Scientist: The target is a DUF2867 domain-containing protein from Alphaproteobacteria: MALIDKYVPAFSFNERHAVLVDAPGDKVLDAILGFRPEDDPFFRLMITLRELPMRAARVFGGDGQVSPKVFGIDDFTLLEHDNREVVFGLVGQFWRPDFGLARIPDGAAFAAFQRAGYVKLALNFATDAQSDGRIRLTTETRAFCPDRGARLKLLPYWYAIRPFSGLIRRRILAGLKRRSEAAGVSH

The starting nanobody is: QVQLQESGGGLVQAGGSLRLSCAASERSDLIYIMGWYRQAPGKEREFVATIYFAGTTRYADSVKGRFTISRDNAKNTVYLQMNSLKPEDTAVYYCAAEVIVSMRRPAYWGQGTQVTVSS

Predicted starting complex, target first:
């Protein structure tokens, strides 16, 4: 049973991506744990794209305002890990310019959190051994909306960012694949 | 938050061996990377070896084949077995760790332990 099911068993929105990796599972896990988006030029560019709505507003008549983050990966809290999965969590009102983040110090606080208008978001990376000897690396994001108001407010934001979120996720998985396979080859 | 305690340094003859240990004070933390750096007098601190949570290792070229890094995740302790020691291995050896609390990865350093290799 996946750890993400423990923390977000029910959800209003999700996104899942997968890639096959030709490397041992422990190398894949170390690559997952070592992922730093700020160290990759492409991911630095994608983080900068979180300001695209602000840049567009400035060009077309605004004075420029700080745009919302595109999934603030560096704000996620580690909820739990094992030898096949790592789960991060975030709680907030993601449609807001400041994301309305609640303070969540650990997995227990995430699991216990209940407040109207606050979305519980979980992100995992998980590995499954395949019959051909390769590792299937998956990432899933789940958003639980506790009430209809939260769902309706998140819905336009969720789908507006979907193309960028998908691109970022696929790029992250490709990077983890490359790092895992390079480590496996260079014995 | 995390404090690193090194041990095992000392004086040894060239060709001899030493084993360094470094224990982290918080045993429940996810310590992603543990490793060793060294600094000889008048030189910059240099990388020696690291070991990742699931066991992946990296070594500086100058120590490959002579040094072995290992870790015990239950004890949050890293070990450096140093064999075939040379006078140029003389340095202060520093333990370092990167801890996963969130997507942020704070790093911590020990105070260092002296290793002296006499010819």
């Amino acid at each position: 049973m996946a750890l993400i099911d423990k923390y977000v068993p029910a959800f209003s929105f999700n996104e899942r991506h997968a890639v096959l990796v030709d490397a041992p599972g422990d190398k894949v896990l170390d690559a997952i744990l070592g992922f730093r988006p700020e160290d990759d030029p492409f991911f630095r560019l994608m983080i900068t794209l979180r300001e695209l709505p602000m840049r567009a507003a400035r060009v077309f008549g605004g004075d420029g305002q700080v745009s919302p983050k595109v999934f603030g990966i560096d704000d996620f809290t580690l909820l739990e890990h094992d030898n096949r999965e790592v789960v991060f969590g975030l709680v907030g009102q993601f449609w807001r310019p400041d994301f309305g983040l609640a303070r969540i110090p650990d997995g227990a606080a995430f699991a216990a959190f209940q407040r109207a208008g606050y979305v519980k978001l979980a992100l995992n990376f998980a590995t499954d051994a395949q019959s051909d000897g390769r590792i299937r690396l998956t990432t899933e994001t789940r958003a639980f909306c506790p009430d209809r108001g939260a769902r309706l407010k998140l819905l336009p934001y969720w789908y507006a960012i979907r193309p960028f979120s998908g691109l970022i996720r696929r790029r992250i998985l490709a990077g983890l694949k490359r790092r895992s396979e390079a480590a496996g080859v260079s014995h | 938050q995390v404090q690193l305690q090194e041990s095992g340094g000392g004086l040894v003859q060239a060709g001899g061996s030493l084993r360094l240990s470094c224990a982290a004070s918080e045993r429940s933390d996810l310590i992603y990377i543990m490793g060793w750096y060294r600094q000889a007098p008048g030189k910059e601190r240099e990388f020696v070896a690291t070991i990742y949570f699931a066991g992946t290792t990296r070594y500086a070229d100058s120590v490959k084949g002579r040094f072995t890094i290992s870790r015990d995740n239950a004890k949050n302790t890293v070990y450096l077995q140093m064999n075939s020691l040379k006078p140029e291995d003389t340095a202060v050896y520093y333990c370092a760790a990167e801890v996963i609390v969130s997507m942020r990865r704070p790093a911590y350093w020990g105070q260092g332990t002296q290793v002296t290799v006499s010819s």

Colleague: All structures and outcomes here are computed, not measured.

Scientist: Is a candidate with isoleucine 100 to leucine, methionine 103 to leucine and arginine 105 to isoleucine, all in CDR3, worse at binding?

Colleague: Yes, it is predicted to be worse, so the start remains the parent. The original residues pack around target Phe88 and hydrogen-bond to the target Leu33 backbone. The candidate cannot be placed reliably, and no single mutation can be blamed.

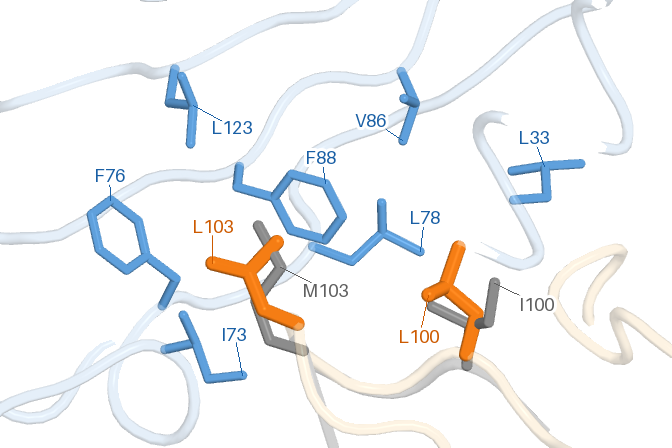
Methionine 103 and isoleucine 100 to leucine, old side chains gray and new orange, with target Leu78 and Phe88 in blue. Each close-up shows one of several predicted models, with close polar atoms joined by dashes; some don't hold up in repeat predictions, and the text doesn't count them.

Scientist: Is serine 102 to leucine, in CDR3, an upgrade or a downgrade?

Colleague: A predicted downgrade, with an uncertain binding position. Serine only grazes target Phe76, Leu78 and Phe88; leucine may not fit without rearranging the loop.

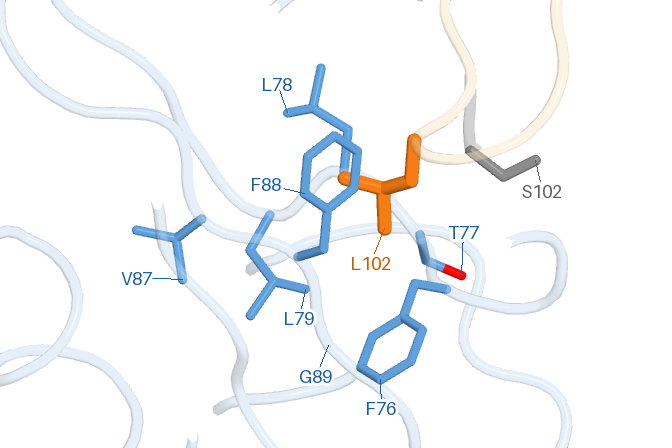
Serine 102 to leucine, overlaid on the parent's pose, with target Phe76, Leu78 and Phe88.

Scientist: After glutamate 98 to lysine, in CDR3, does binding go down?

Colleague: No, predicted binding goes up, and this becomes the parent. The contacts don't explain why: a salt bridge to target Arg36 disappears, lysine finds no lasting partner, and binder Tyr32 loses its hydrogen bonds to the target backbone.

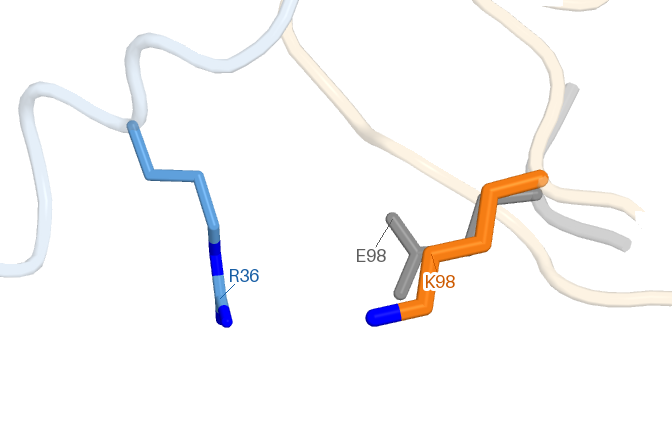
Glutamate 98 to lysine, with target Arg36.

Scientist: Do leucine 30 to glutamine, in CDR1, and methionine 103 to alanine strengthen or weaken binding?

Colleague: They are predicted to weaken it greatly, leaving no dependable pose. The leucine rests against target Leu33, Leu78 and His81, the methionine against target Ile73 and Phe88. Polar or short replacements probably cover this greasy surface poorly.

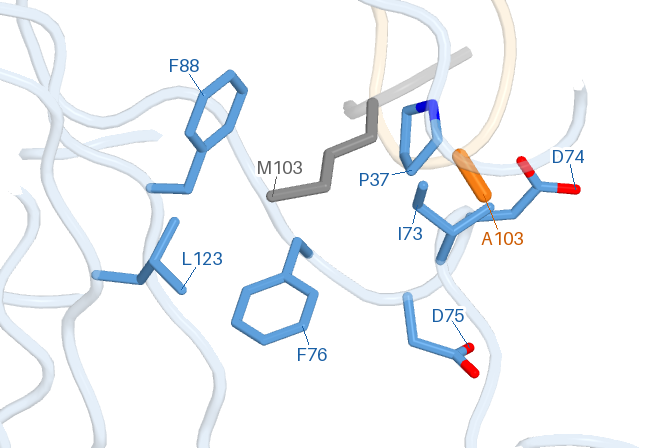
Methionine 103 to alanine, overlaid on the parent's pose, with target Ile73 and Phe88.

Scientist: Is combining leucine 30 to lysine, tyrosine 32 to aspartate and serine 102 to methionine worse than the parent?

Colleague: Yes, far worse in the prediction. The binder shifts, and its Met102 settles against target Phe35, Phe76, Phe88 and Leu123. In CDR1, however, position 30 loses target Leu33 and His81, and position 32 loses target Gly34. Charges beside hydrophobic residues may cost more than the new packing repays.

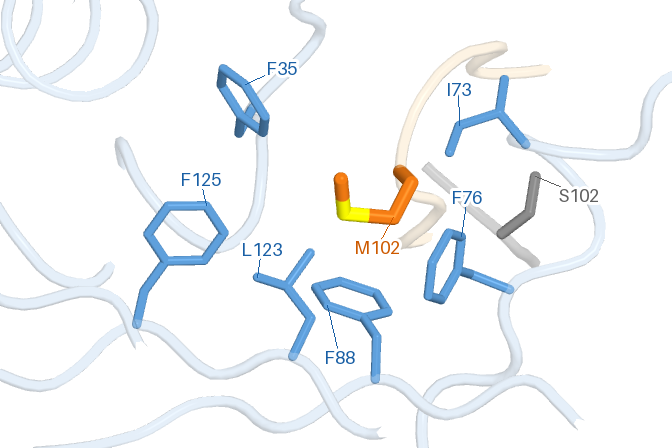
Serine 102 to methionine, with the parent overlaid on the new pose, near target Phe35, Phe76 and Phe88.

Scientist: Is alanine 54 to serine, in CDR2, an upgrade or a downgrade?

Colleague: A large predicted downgrade. Alanine touches target Asp26 and bonds through its backbone to target Asp30. Serine also hydrogen-bonds to Asp30, but binder Gly55 and Thr56 lose their backbone bonds to it. The hydroxyl seems to disturb a loop that already cradles the carboxylate.

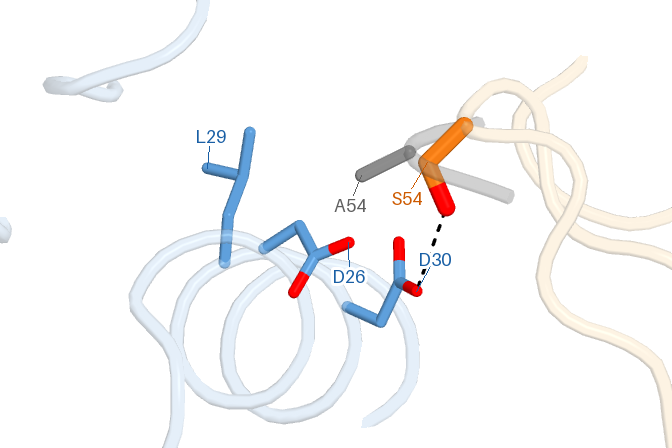
Alanine 54 to serine, with target Asp26 and Asp30.

Scientist: With alanine 54 to glycine and threonine 56 to histidine, does binding drop?

Colleague: Yes, predicted binding drops sharply, and no convincing pose emerges. Both original residues hydrogen-bond to target Asp30. Glycine may loosen the loop, while histidine lacks threonine's compact hydroxyl.

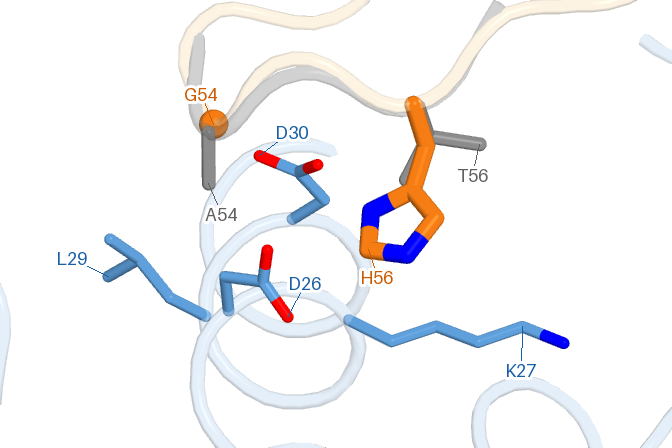
Alanine 54 to glycine and threonine 56 to histidine, with target Asp26 and Asp30.

Scientist: Does tyrosine 52 to asparagine, in CDR2, strengthen or weaken binding?

Colleague: It is predicted to weaken it greatly. Tyrosine lies against target Asp30, and its ring may brace the hydrogen bonds there. Asparagine's contacts are uncertain.

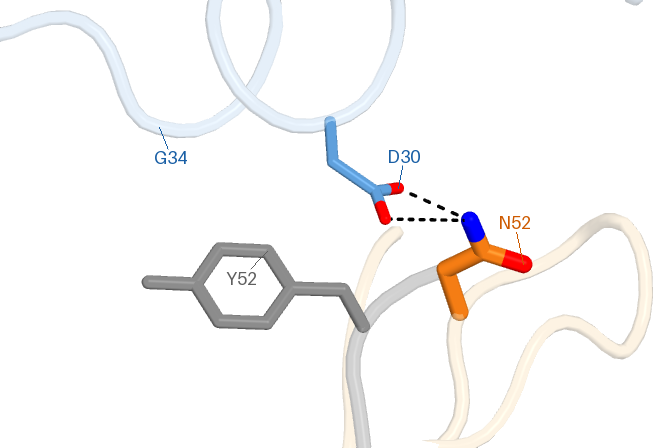
Tyrosine 52 to asparagine, with target Asp30 and Gly34.

Scientist: Is leucine 30 to serine with phenylalanine 53 to tryptophan worse?

Colleague: No, predicted binding is about equal, and the parent stays. In CDR2, tryptophan keeps the packing against target Leu29, Leu33 and His81 and reaches Asp82 and Asn83, though its backbone bond to target Asp30 goes. Serine surrenders most of leucine's contact, so gains and losses may cancel.

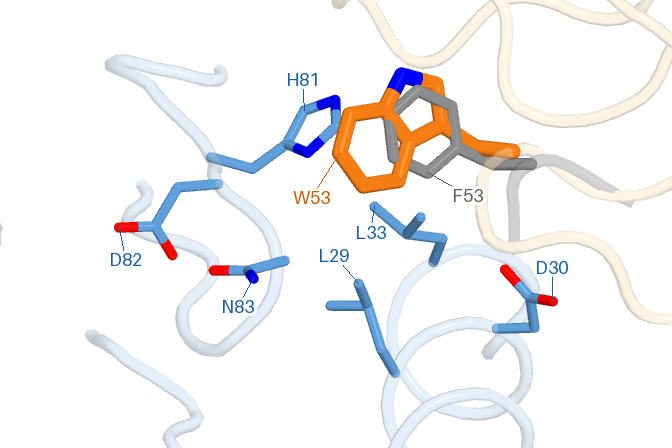
Phenylalanine 53 to tryptophan, with target Leu33, His81, Asp82 and Asn83.

Scientist: Upgrade or downgrade for threonine 56 to glutamate with valine 101 to leucine?

Colleague: A large predicted downgrade, without a trustworthy pose. Threonine hydrogen-bonds to target Asp30, which would probably repel glutamate. Valine pairs backbone to backbone with target Leu78; its mutation's effect cannot be separated.

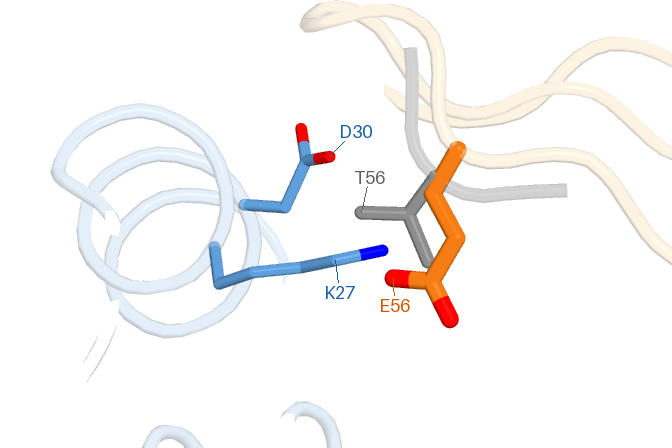
Threonine 56 to glutamate, with target Lys27 and Asp30.

Scientist: Does binding fall after alanine 54 to serine, arginine 58 to glutamate and arginine 104 to glycine?

Colleague: Yes, it is predicted to fall steeply, with the new contacts unresolved. The parent's Arg58, in CDR2, brushes target Ser186, and its Arg104, in CDR3, meets target Asp74. The serine is very damaging alone and may suffice here.

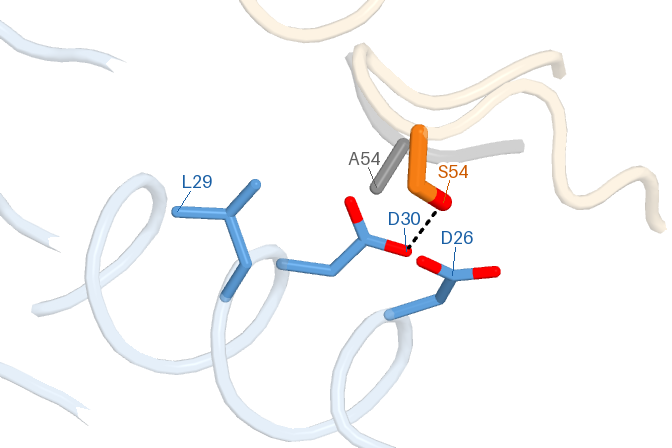
Alanine 54 to serine, with target Asp26, Leu29 and Asp30.

Scientist: Do isoleucine 33 to alanine, in CDR1, arginine 58 to glutamate and serine 102 to glycine strengthen or weaken binding?

Colleague: They are predicted to strengthen it, and all three enter the parent. These positions make little or no target contact before or after. Elsewhere, binder Ala54, Met103 and Arg105 gain packing against target Leu29, Phe76 and Arg36, respectively. Smaller side chains may let the loops settle closer, but no mutation earns the credit alone.

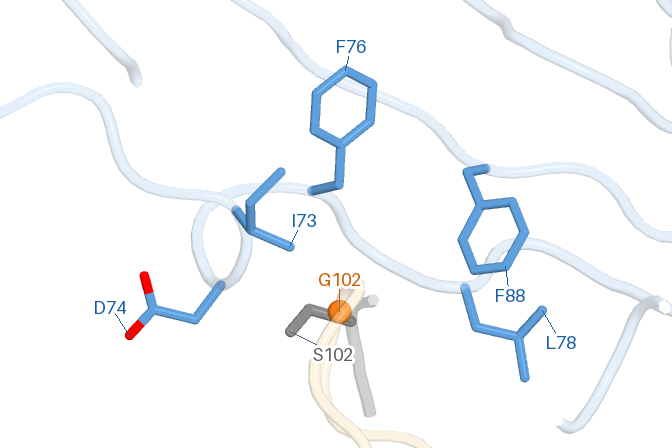
Serine 102 to glycine, with target Ile73, Phe76 and Phe88.

Scientist: Is arginine 105 to serine worse than this parent?

Colleague: Yes, it is predicted to be worse. Arginine hydrogen-bonds to the backbone of target Leu33 and Phe35. Serine bonds to target Arg36 instead, apparently too short to reach those partners.

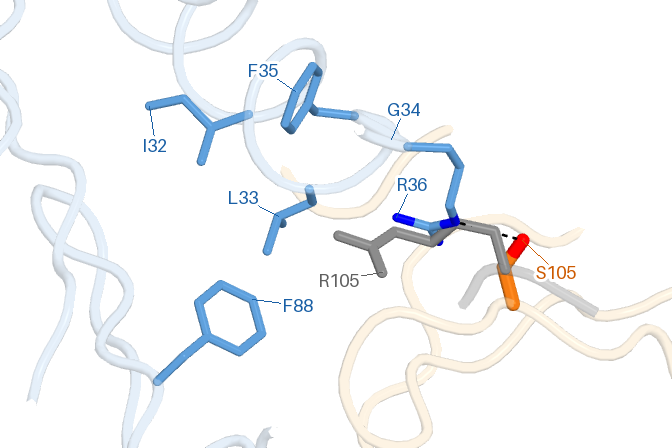
Arginine 105 to serine, with target Leu33, Phe35 and Arg36.

Scientist: Is arginine 105 to tyrosine an upgrade or a downgrade?

Colleague: A large predicted downgrade. Tyrosine keeps the bond to target Leu33 and adds packing there and at Gly34, but loses the bond to target Phe35. A rigid ring with one hydroxyl probably cannot replace arginine's flexible reach and multiple donors.

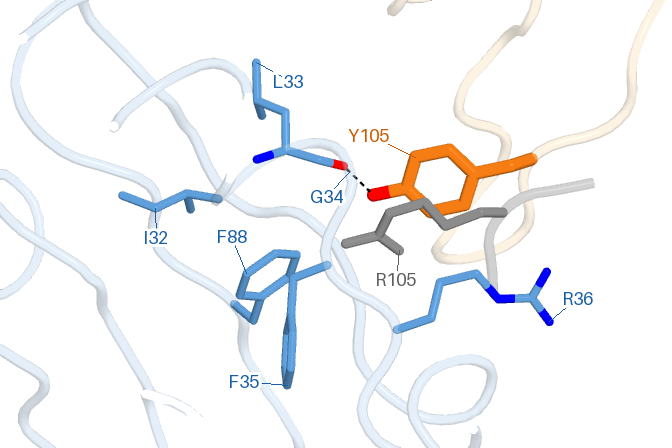
Arginine 105 to tyrosine, with target Leu33, Gly34 and Phe35.

Scientist: After threonine 56 to glutamine, does binding go down?

Colleague: Yes, predicted binding goes far down, and the pose becomes uncertain. Threonine touches target Lys27 and holds target Asp30 through both backbone and hydroxyl. Glutamine can donate hydrogen bonds too, so its extra length may be the problem.

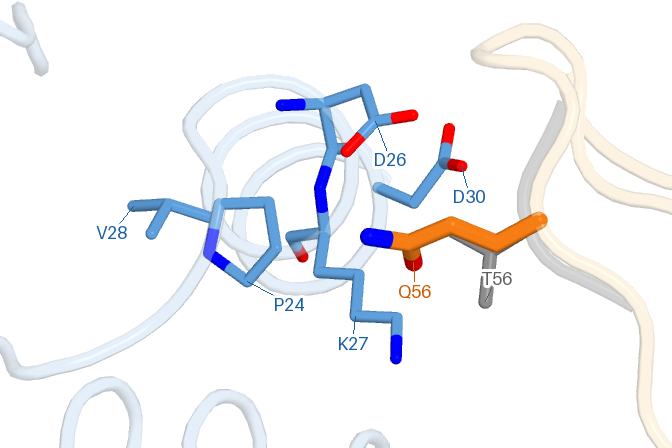
Threonine 56 to glutamine, overlaid on the parent's pose, with target Lys27 and Asp30.

Scientist: Do phenylalanine 53 to tryptophan and arginine 104 to lysine strengthen or weaken binding?

Colleague: They are predicted to strengthen it, and both are kept. Tryptophan retains phenylalanine's contacts and adds target Leu29 and Asp82. Lysine still touches target Asp74, without the salt bridge. Binder Asp29 gains a backbone bond to target His81, while binder Leu30 leaves target Leu78 and His81. The broader ring plausibly helps, though neither mutation appears alone.

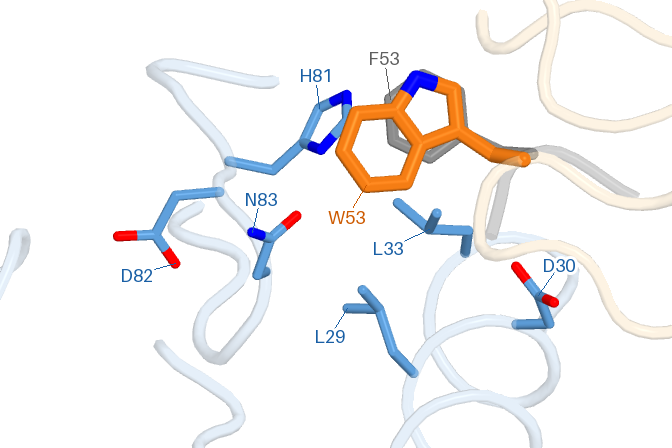
Phenylalanine 53 to tryptophan, with target Leu29, His81 and Asp82.

Scientist: Is glycine 55 to leucine with glutamate 58 to aspartate, both in CDR2, worse?

Colleague: Yes, it is predicted to be worse, so the parent stands. Its Glu58 now lies against target Val185 and His187, hydrogen-bonding to the latter. Aspartate keeps His187 and trades the Val185 packing for a bond to that residue's backbone. Leucine, like glycine, only skims target Asp30. Binder Asp29 and Ala54 lose target His81 and Leu29, respectively, perhaps because the loop is strained.

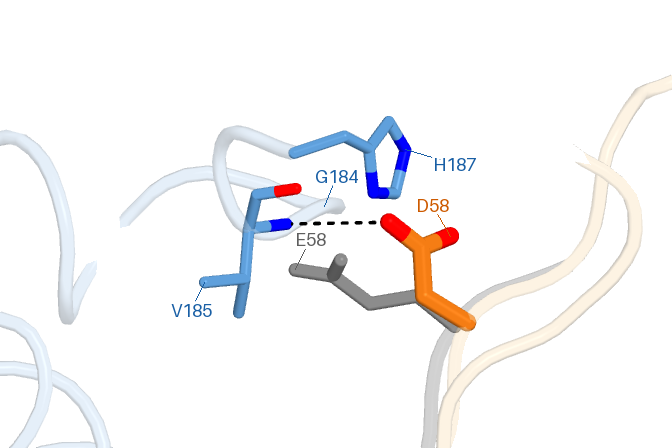
Glutamate 58 to aspartate, with target Val185 and His187.

Scientist: Which candidate ranks best overall?

Colleague: The one carrying Ala33, Trp53, Glu58, Lys98, Gly102 and Lys104: QVQLQESGGGLVQAGGSLRLSCAASERSDLIYAMGWYRQAPGKEREFVATIYWAGTTEYADSVKGRFTISRDNAKNTVYLQMNSLKPEDTAVYYCAAKVIVGMKRPAYWGQGTQVTVSS

It is predicted to bind far better than the start, with moderate confidence in the interface.

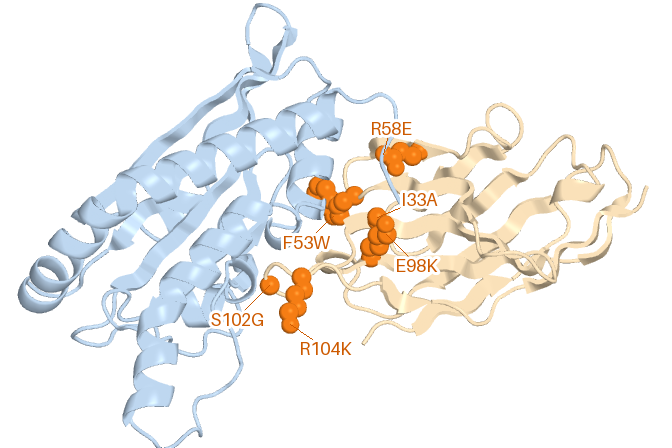
The final complex, target pale blue and binder pale orange, with side chains that differ from the start as orange spheres.

Scientist: What does this target want from a binder?

Colleague: The predictions favor a CDR2 that cradles target Asp30, using an aromatic Tyr52, a small nonpolar Ala54 and the short hydroxyl side chain of Thr56. They favor a broad ring at binder position 53 against target Leu33 and His81, and hydrophobic Ile100 and Met103 over the target patch around Phe76, Leu78 and Phe88. Binder Arg105 supplies long-reaching donors for the target backbone. Lysine is preferred to glutamate at 98 for unclear reasons, while the other retained mutations have support only in combination.

They disfavor longer side chains at binder position 56, serine at 54, leucine at 102, and replacing Tyr52 or Arg105. Combinations that put charges into CDR1 beside the hydrophobic patch also fare badly.